# Fitting an antibody to an Actinomyces ABM domain

This site on an ABM domain-containing protein from Actinomyces poses a mixed chemical problem: a binder must cover hydrophobic side chains on helices and strands while accommodating an acidic loop next door. Every structure here, and every gain, loss or unchanged result, is computed rather than measured.

Target sequence: MITIIATFAVPEANRERFVELGRRLVAGSLAEVGNVSYQFVVSREDAGAFAFVEGWADAAAIDAHNASEHFTTLIPRLVELSDEAPVITQYEEV

Starting antibody Fv: VH: QVQLVQSGAEVKKPGASVKVSCKAFGYSFTSRRLHWVRQAPGQGLEWVGWIRTKRGNTNYAQKFQGRVTMTRDTSISTAYMELSRLRSDDTAVYYCARWGRDEEDKKLRQYWGQGTMVTVSS VL: DIQMTQSPSSVSASVGDRVTIACRASQSIALFLNWYQQRPGKAPQLLIYAASLLASGVPSRFSGSGSGTDFTLTINSLQPEDFATYYCQQTYSGTYTFGGGTKLEIK

Modelled complex:
């Protein structure tokens, strides 16, 4: 299993729209065969700091996710609403 | 108006350390990460790392792990990059950069410092 | 780290031409690719982010496309001010690797 944590910094004016689109990304991602989990969260310390905490079966599942319609249509819109590029880190279970 | 102003050029010998500063103007210093990027003379761009200025946490390129330290002083809106055990191939212009949004068109923009030349020679 | 390969390393073209520059990642980076322009003696400037989105103030003659491992920057109707070096950068991994650059020379 591979864990991905993707964090976004979102200005106040864009947060409502970001959450709306982020929830659509969650719904599409949870429907993927290779998805183990997909959480959309906000920092308790910073209302503009959002994260997707994702579990994927393997690298092929991640490749399928990155090619999916919900990813390719929604990610550019989420980035447009953000102050900077997301920080994406991958982890393997130990 | 967003501006990043870096410290002046440095000449160092192999084995020494250098500390480059980047002072931020025109935005909330703790609201964005600052990136450090270098460029050797006549060569391409190389990402060194970033610092999240609010908390001081960092992420460094693997190549620089153990030799680079990025810090900041929020009271003077200044970030620092220190590179130790210098070698001749560390000779480069070092840039700080900040991502952000243009307030009028809401599109992303980057702001770059003017660069700091670090020369490492015997 | 993810290796980024640009091609060609240099290109010579005339004003008004259409120019394409390629960038290939050693593994999938999804859509997380930036393009930069660097004029001689200047800091780099962001042109394209998220593979296809124009940065603030960038003319519409610039466009980006691609996903996964293969990406393209296109300049339609090349202008004299477009003489520069162009870099791609992956922003998928936390290491943010740049390509080697493509120098665009105007005849």
């Amino acid at each position: 299993m591979i864990t991905i944590i993707a964090t976004f910094a979102v200005p106040e004016a864009n947060r409502e729209r970001f959450v709306e689109l982020g929830r659509r990304l969650v719904a599409g991602s949870l429907a993927e065969v290779g998805n183990v989990s997909y959480q959309f969260v906000v920092s308790r310390e910073d209302a503009g700091a959002f994260a997707f905490v994702e579990g994927w079966a393997d690298a092929a599942a991640i490749d399928a996710h990155n090619a999916s319609e919900h990813f390719t249509t929604l990610i550019p819109r989420l980035v447009e609403l953000s102050d900077e590029a997301p920080v994406i880190t991958q982890y393997e279970e130990v | 108006q967003v501006q990043l102003v870096q410290s002046g050029a440095e000449v160092k010998k192999p084995g020494a350390s250098v500390k480059v500063s980047c002072k931020a103007f025109g935005y909330s210093f703790t609201s964005r990460r600052l990136h450090w990027v270098r460029q050797a003379p006549g060569q391409g761009l190389e990402w060194v790392g970033w610092i999240r200025t609010k908390r001081g946490n960092t992420n460094y390129a693997q190549k620089f792990q153990g030799r680079v330290t990025m810090t900041r002083d929020t009271s003077i809106s200044t970030a620092y990059m220190e590179l130790s055990r210098l070698r001749s191939d560390d000779t480069a212009v070092y840039y700080c950069a900040r991502w952000g949004r243009d307030e009028e068109d809401k599109k992303l923009r980057q702001y770059w410092g003017q660069g700091t030349m670090v020369t490492v020679s015997s | 780290d993810i290796q980024m390969t640009q091609s060609p390393s240099s290109v010579s073209a005339s004003v008004g031409d259409r120019v394409t520059i390629a960038c290939r990642a050693s593994q999938s980076i999804a859509l997380f690719l930036n393009w930069y322009q660097q004029r001689p003696g200047k800091a780099p400037q962001l042109l394209i982010y998220a593979a296809s989105l124009l940065a603030s103030g960038v003319p519409s003659r610039f466009s980006g496309s691609g996903s996964g491992t293969d990406f393209t920057l296109t300049i339609n109707s090349l202008q004299p001010e477009d003489f520069a070096t162009y870099y791609c950068q992956q922003t998928y991994s936390g290491t943010y690797t740049f390509g080697g650059g493509t120098k665009l020379e105007i005849k």

H: and L: mark the binder's heavy and light chains, and unprefixed residues belong to the target. Numbering runs sequentially along each chain. Each candidate is built on and compared with the current lead, initially the starting antibody.

## CDR-L1 and the helices

Q: L:Ser28 grazes Asp63 and Asn66, while L:Ala30 rests against Asn66 and Phe71. What do L:S28Y and L:A30M do?

A: Predicted affinity is far lower, and no reliable bound structure emerges. The larger side chains may crowd the helices.

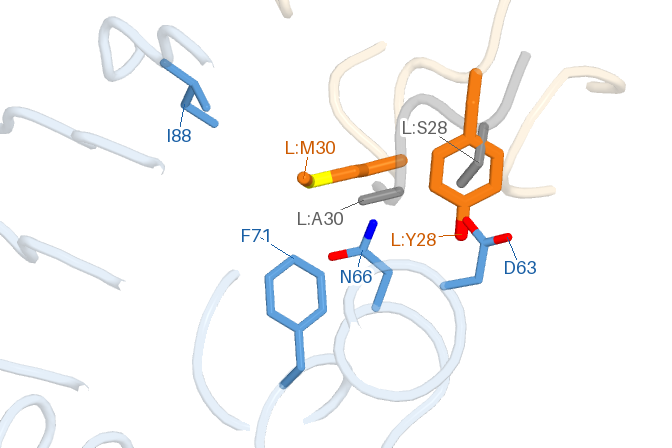
L:S28Y and L:A30M near Asp63, Asn66 and Phe71, with old side chains gray, new ones orange and target residues blue. Throughout, dashed lines are the polar contacts of just the one model drawn; a bond that most other predictions lack is treated as absent in the text.

Q: H:Gly100 only brushes Asp83. What if H:G100P accompanies L:A30Y, replacing the alanine against Asn66 and Phe71?

A: The candidate is predicted to bind much more weakly and cannot be placed with confidence. Bulk at L:30 is again suspect, though proline could also distort CDR-H3.

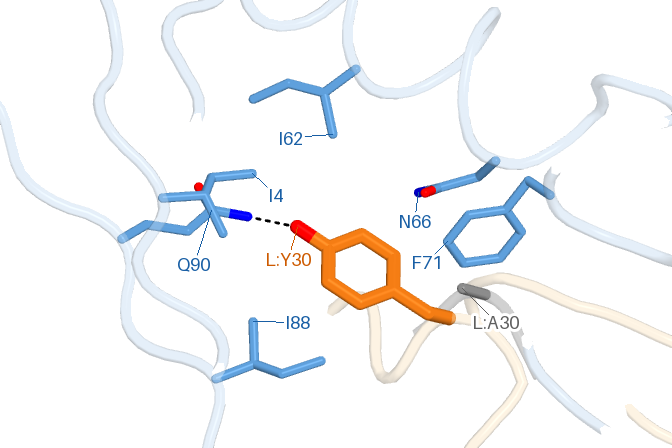
L:A30Y near Asn66, Phe71 and Ile88.

Q: L:Leu31 lies against Phe71 and Pro76. L:Tyr92 touches Ile88 and hydrogen-bonds to Asn66 and Gln90. How do L:L31W and L:Y92F fare?

A: They are predicted to impair binding severely, leaving the binding geometry uncertain. Phenylalanine lacks the hydrogen-bonding hydroxyl, and tryptophan may be too large.

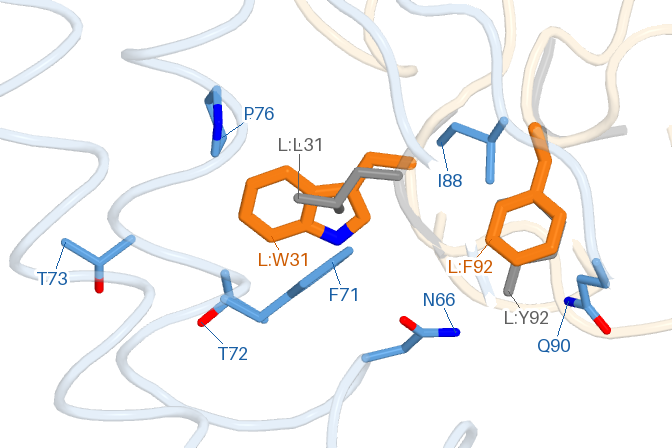
L:L31W and L:Y92F near Asn66, Phe71, Pro76 and Gln90.

## The acidic loop and neighboring strand

Q: H:Arg33 forms a salt bridge with Glu84, hydrogen-bonds to the Ala85 backbone and touches Val87. L:Tyr96 skims Pro86 and Val87. What follows from H:R33E with L:Y96M?

A: Predicted affinity is lower. The glutamate sits against Glu84, where like charges probably repel, and the methionine finds no lasting contact.

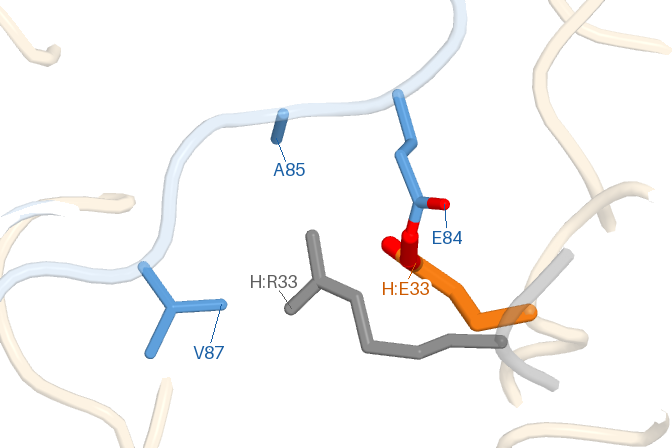
H:R33E near Glu84, Ala85 and Val87.

Q: L:Leu53 touches Pro76 and Glu80. What if L:L53K accompanies H:R33G, removing the arginine paired with Glu84?

A: Predicted affinity is about unchanged, so the current lead stays. The glycine backbone hydrogen-bonds to Glu84, and the lysine retains only Pro76. New contacts from H:Arg32 to the Asp83 backbone and from H:Trp99 to Val79 and Asp83 may offset the lost salt bridge.

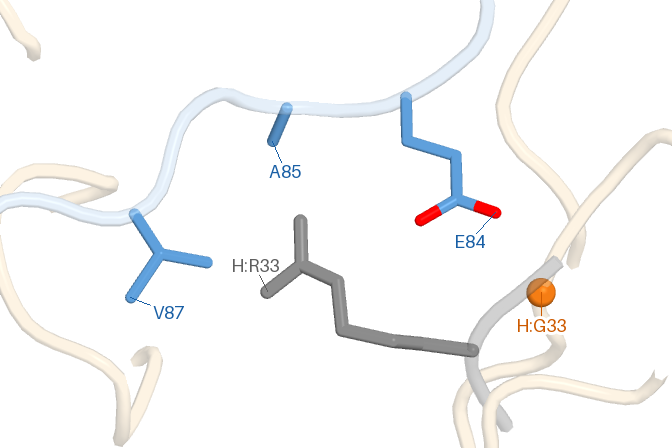
H:R33G near Glu84, Ala85 and Val87.

Q: L:Tyr92 engages Asn66, Ile88 and Gln90, whereas L:Tyr96 hardly reaches Pro86 and Val87. What about L:Y92A with L:Y96W?

A: This candidate is predicted to bind more weakly. Alanine loses the hydrogen bonds and most contact with Ile88, the likely cost, while tryptophan makes no stable contact.

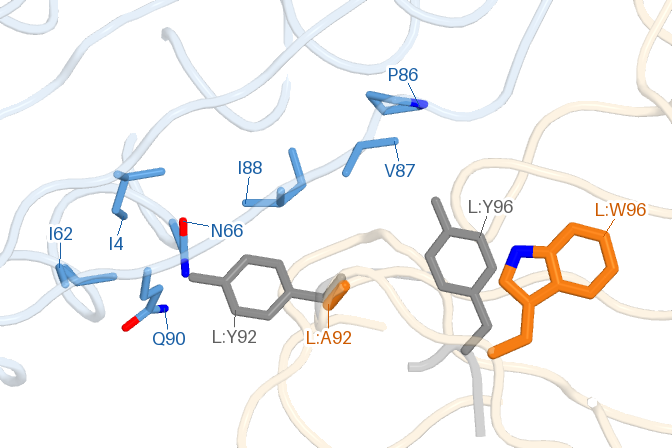
L:Y92A and L:Y96W near Asn66, Val87, Ile88 and Gln90.

Q: H:Leu108 lightly touches Val79 and Ser82 through Glu84, and L:Ala30 meets Asn66 and Phe71. What do H:L108R and L:A30G do?

A: Predicted affinity is higher, and this becomes the current lead. Arginine hydrogen-bonds to the backbones of Val79 and Ser82. Glycine eases off Asn66 and Phe71, perhaps allowing the hydrogen bond that L:Ser28 now makes to Asn66. Either edit could be responsible.

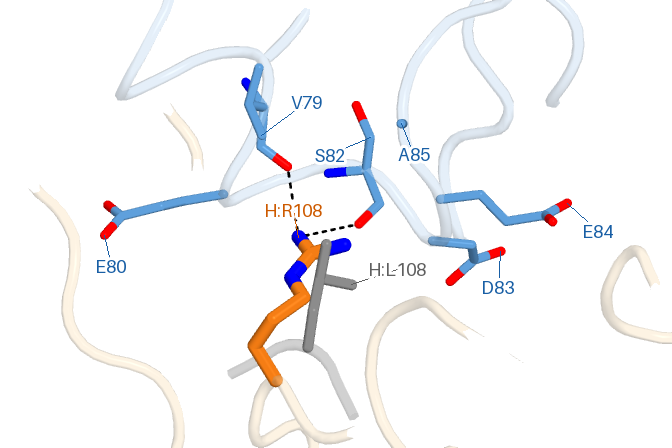
H:L108R near Val79, Ser82 and Asp83.

Q: In the current lead, H:Arg52 forms a salt bridge with Glu84, and H:Arg101 forms one with Asp83. What happens with H:R52S and H:R101A?

A: The pair is predicted to impair binding greatly. Serine loses touch with the target, and alanine keeps only a backbone hydrogen bond to Asp83. The acidic loop probably depends on at least one of these positive charges.

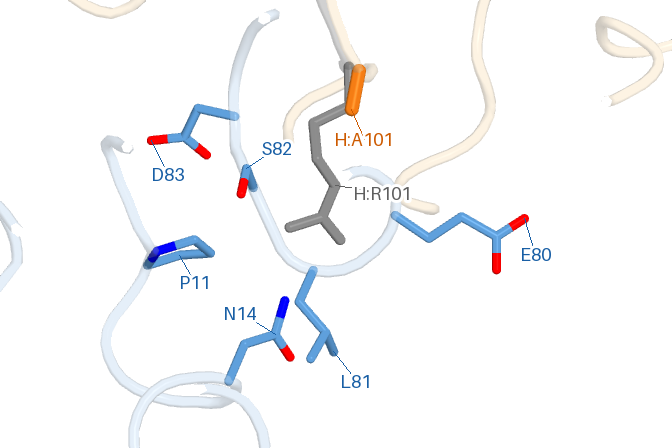
H:R101A near Glu80, Ser82 and Asp83.

## The light chain around Pro76 and Val79

Q: Framework residue L:Tyr49 rests on Val79, and L:Thr91 grazes Pro86. How do L:Y49K and L:T91Y fare?

A: Predicted affinity is much lower. Lysine scarcely reaches Val79 and Glu80, the new tyrosine meets Ala85, and H:Arg101 loses its salt bridge to Asp83. That loss and the reduced cover over Val79 may outweigh the added contact.

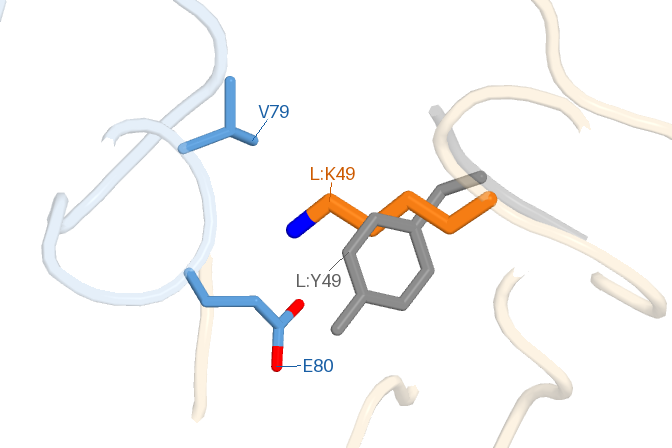
L:Y49K near Val79 and Glu80.

Q: L:Ser28 now touches Asp63 and hydrogen-bonds to Asn66, while L:Leu31 spans Thr72 and Pro76. What about L:S28H with L:L31Y?

A: The candidate is predicted to bind far more weakly. Histidine keeps Asp63 and bonds to Asn66 through its backbone, but tyrosine touches only Thr72. As with tryptophan earlier, a large ring may fit poorly at L:31.

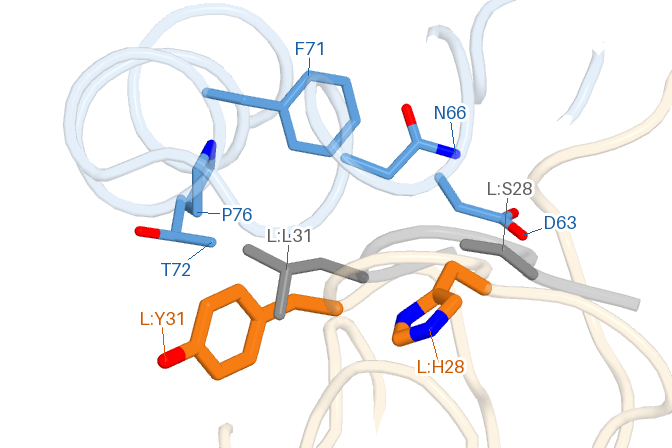
L:S28H and L:L31Y near Asp63, Asn66, Thr72 and Pro76.

Q: L:Ser52 has no consistent target contact. What if L:S52I accompanies L:L31V, shortening the leucine against Thr72 and Pro76?

A: Together they are predicted to improve binding, and both enter the current lead. Valine touches Thr72, Ile75 and Pro76, isoleucine reaches Pro76, and L:Ala50 settles against Pro76 and Val79. A closer hydrophobic fit is the likely reason.

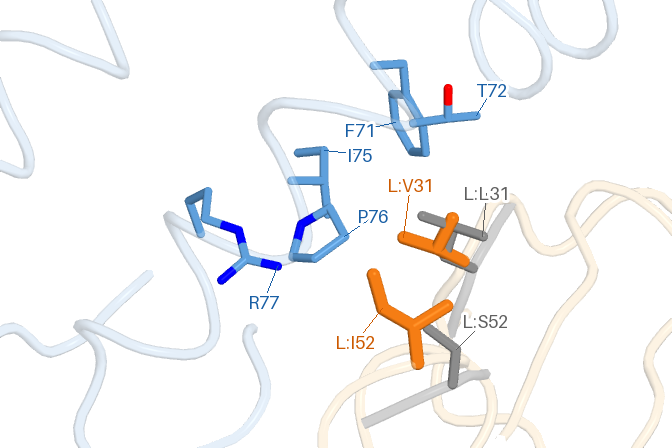
L:L31V and L:S52I near Thr72, Ile75 and Pro76.

## CDR-H1 at Asp83 and Glu84

Q: H:Arg32 forms a salt bridge with Asp83, while H:Arg33 pairs with Glu84 and bonds to the Ala85 backbone. What do H:R32H and H:R33I do?

A: Predicted affinity is far lower, with no dependable model of the complex. Both salt-bridging arginines are gone, and a branched hydrophobic side chain may sit badly beside Glu84.

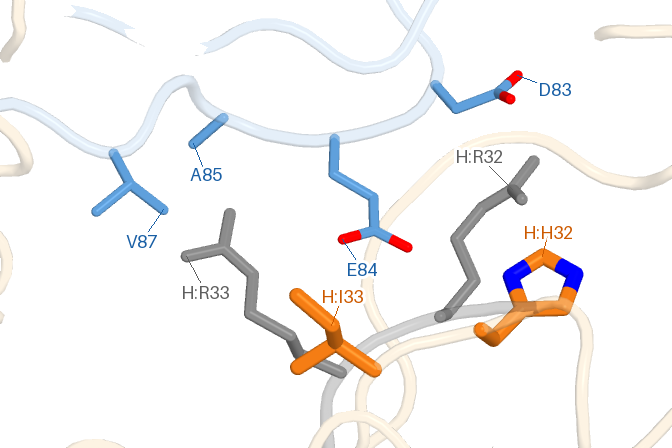
H:R32H and H:R33I near Asp83, Glu84 and Ala85.

Q: H:Asn57 makes no lasting target contact. What if H:N57T accompanies H:R33H, replacing the arginine at Glu84 and Ala85?

A: These edits are predicted to impair binding. Histidine keeps the packing and backbone hydrogen bond with Glu84, and threonine stays out of contact. Losing the salt bridge and the Ala85 bond without compensation is the probable cause.

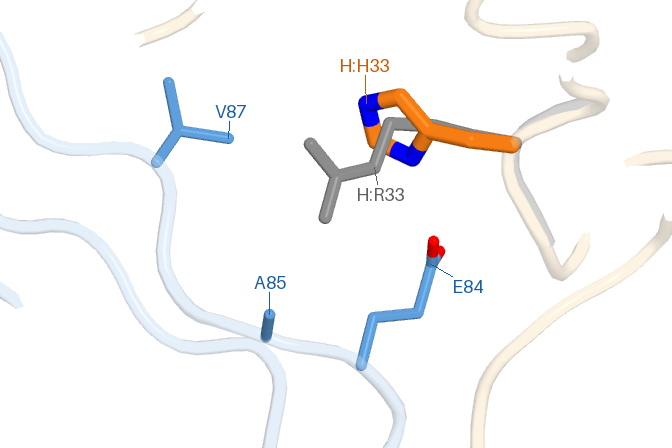
H:R33H near Glu84, Ala85 and Val87.

## From the helix into the acidic loop

Q: H:Arg108 bonds to the Val79 and Ser82 backbones, and L:Leu53 lies against Pro76 and Glu80. How does the reversion H:R108L fare with L:L53N?

A: The candidate is predicted to bind more tightly and becomes the current lead. Leucine makes only glancing contacts, but asparagine touches Pro76 and hydrogen-bonds to its backbone. H:His35 and H:Trp99 gain hydrogen bonds to Glu84. These gains may outweigh the arginine's lost bonds.

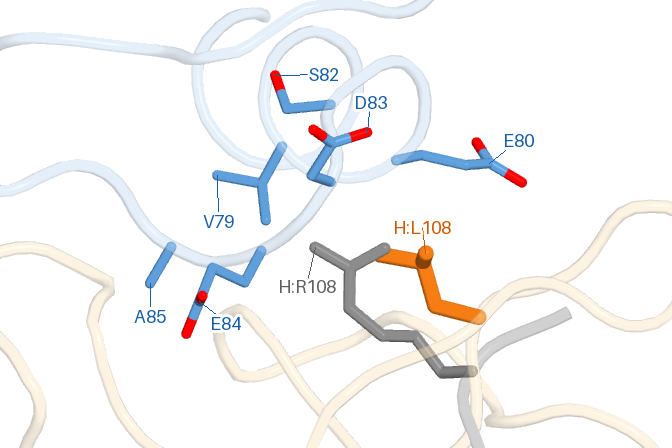
H:R108L near Val79, Glu80 and Ser82.

Q: H:Leu108 brushes Val79, Glu80, Ser82 and Asp83, while L:Asn53 holds Pro76. What follows from H:L108F with L:N53D?

A: Predicted affinity is much lower. Phenylalanine lies against Val79 and Glu80, but aspartate loses the Pro76 bond and brings negative charge near Glu80. H:Trp99 also loses Glu84, and L:Val31 loses Ile75. Repulsion is a plausible cause, though the ring may also shift the interface.

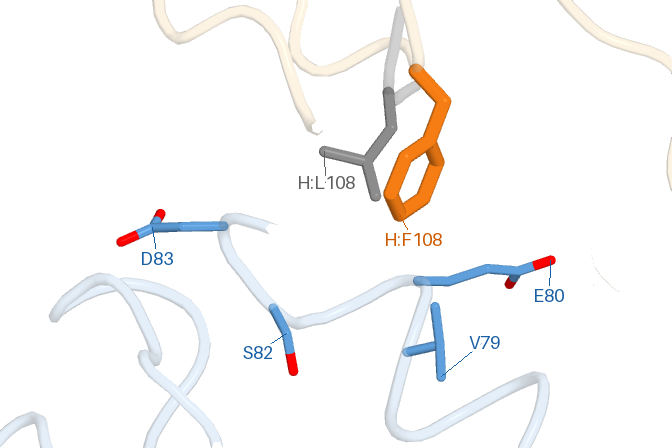
H:L108F near Val79, Glu80, Ser82 and Asp83.

Q: H:Arg32 and H:Arg33 still form salt bridges with Asp83 and Glu84, respectively. What do H:R32G and H:R33H do?

A: Predicted affinity is essentially the same, and the current lead stays. Glycine only grazes Glu84, while histidine hydrogen-bonds to it through both backbone and side chain. H:His35 and H:Trp99 lose their bonds to Glu84, but H:Trp99 and H:Leu108 gain packing along the loop. That packing and the histidine's side-chain bond may supply the compensation H:R33H lacked earlier.

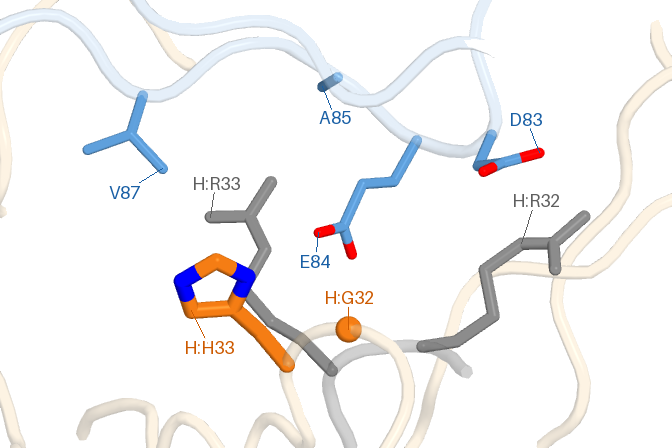
H:R32G and H:R33H near Asp83, Glu84 and Ala85.

## What the target wants

The best design is the candidate made by H:R108L and L:L53N, and its predicted affinity is far higher than the starting antibody's. Its net edits are L:A30G, L:L31V, L:S52I and L:L53N, and its interface is modelled with confidence.

Final sequence: VH: QVQLVQSGAEVKKPGASVKVSCKAFGYSFTSRRLHWVRQAPGQGLEWVGWIRTKRGNTNYAQKFQGRVTMTRDTSISTAYMELSRLRSDDTAVYYCARWGRDEEDKKLRQYWGQGTMVTVSS VL: DIQMTQSPSSVSASVGDRVTIACRASQSIGVFLNWYQQRPGKAPQLLIYAAINLASGVPSRFSGSGSGTDFTLTINSLQPEDFATYYCQQTYSGTYTFGGGTKLEIK

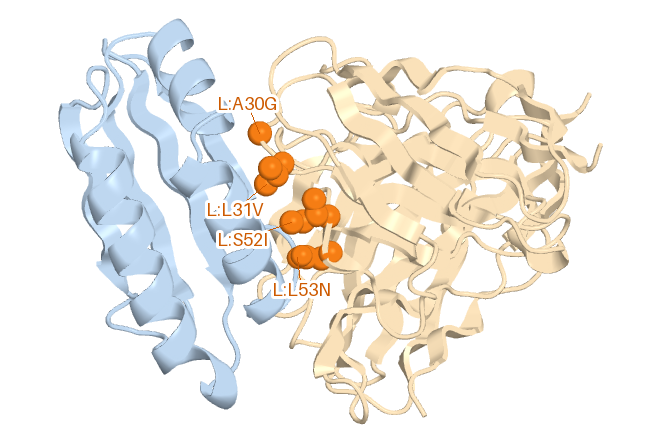
The final complex, with the target pale blue, the binder pale orange and side chains that differ from the start as orange spheres.

Because the edits come in pairs, preferences at single positions are inferences. Along the helices, the predictions favor compact hydrophobic packing: glycine at L:30, valine at L:31, and L:Ala50 and L:Ile52 around Pro76, with a neutral hydrogen-bond donor at L:53. They favor keeping L:Tyr49 over Val79 and L:Tyr92 at Ile88 and Gln90. L:Phe32, never edited, covers Phe71, Ile75, Pro86 and Ile88.

At the acidic loop, the predictions favor positive charges and hydrogen-bond donors, including H:Arg52 and H:Arg101, with H:His35 and H:Trp99 bonding to Glu84. H:Arg32 and H:Arg33 suit Asp83 and Glu84 but appear replaceable when other contacts compensate. The predictions disfavor bulky side chains at L:28, L:30 and L:31, and negative charge at H:33 or L:53, where it faces a target glutamate.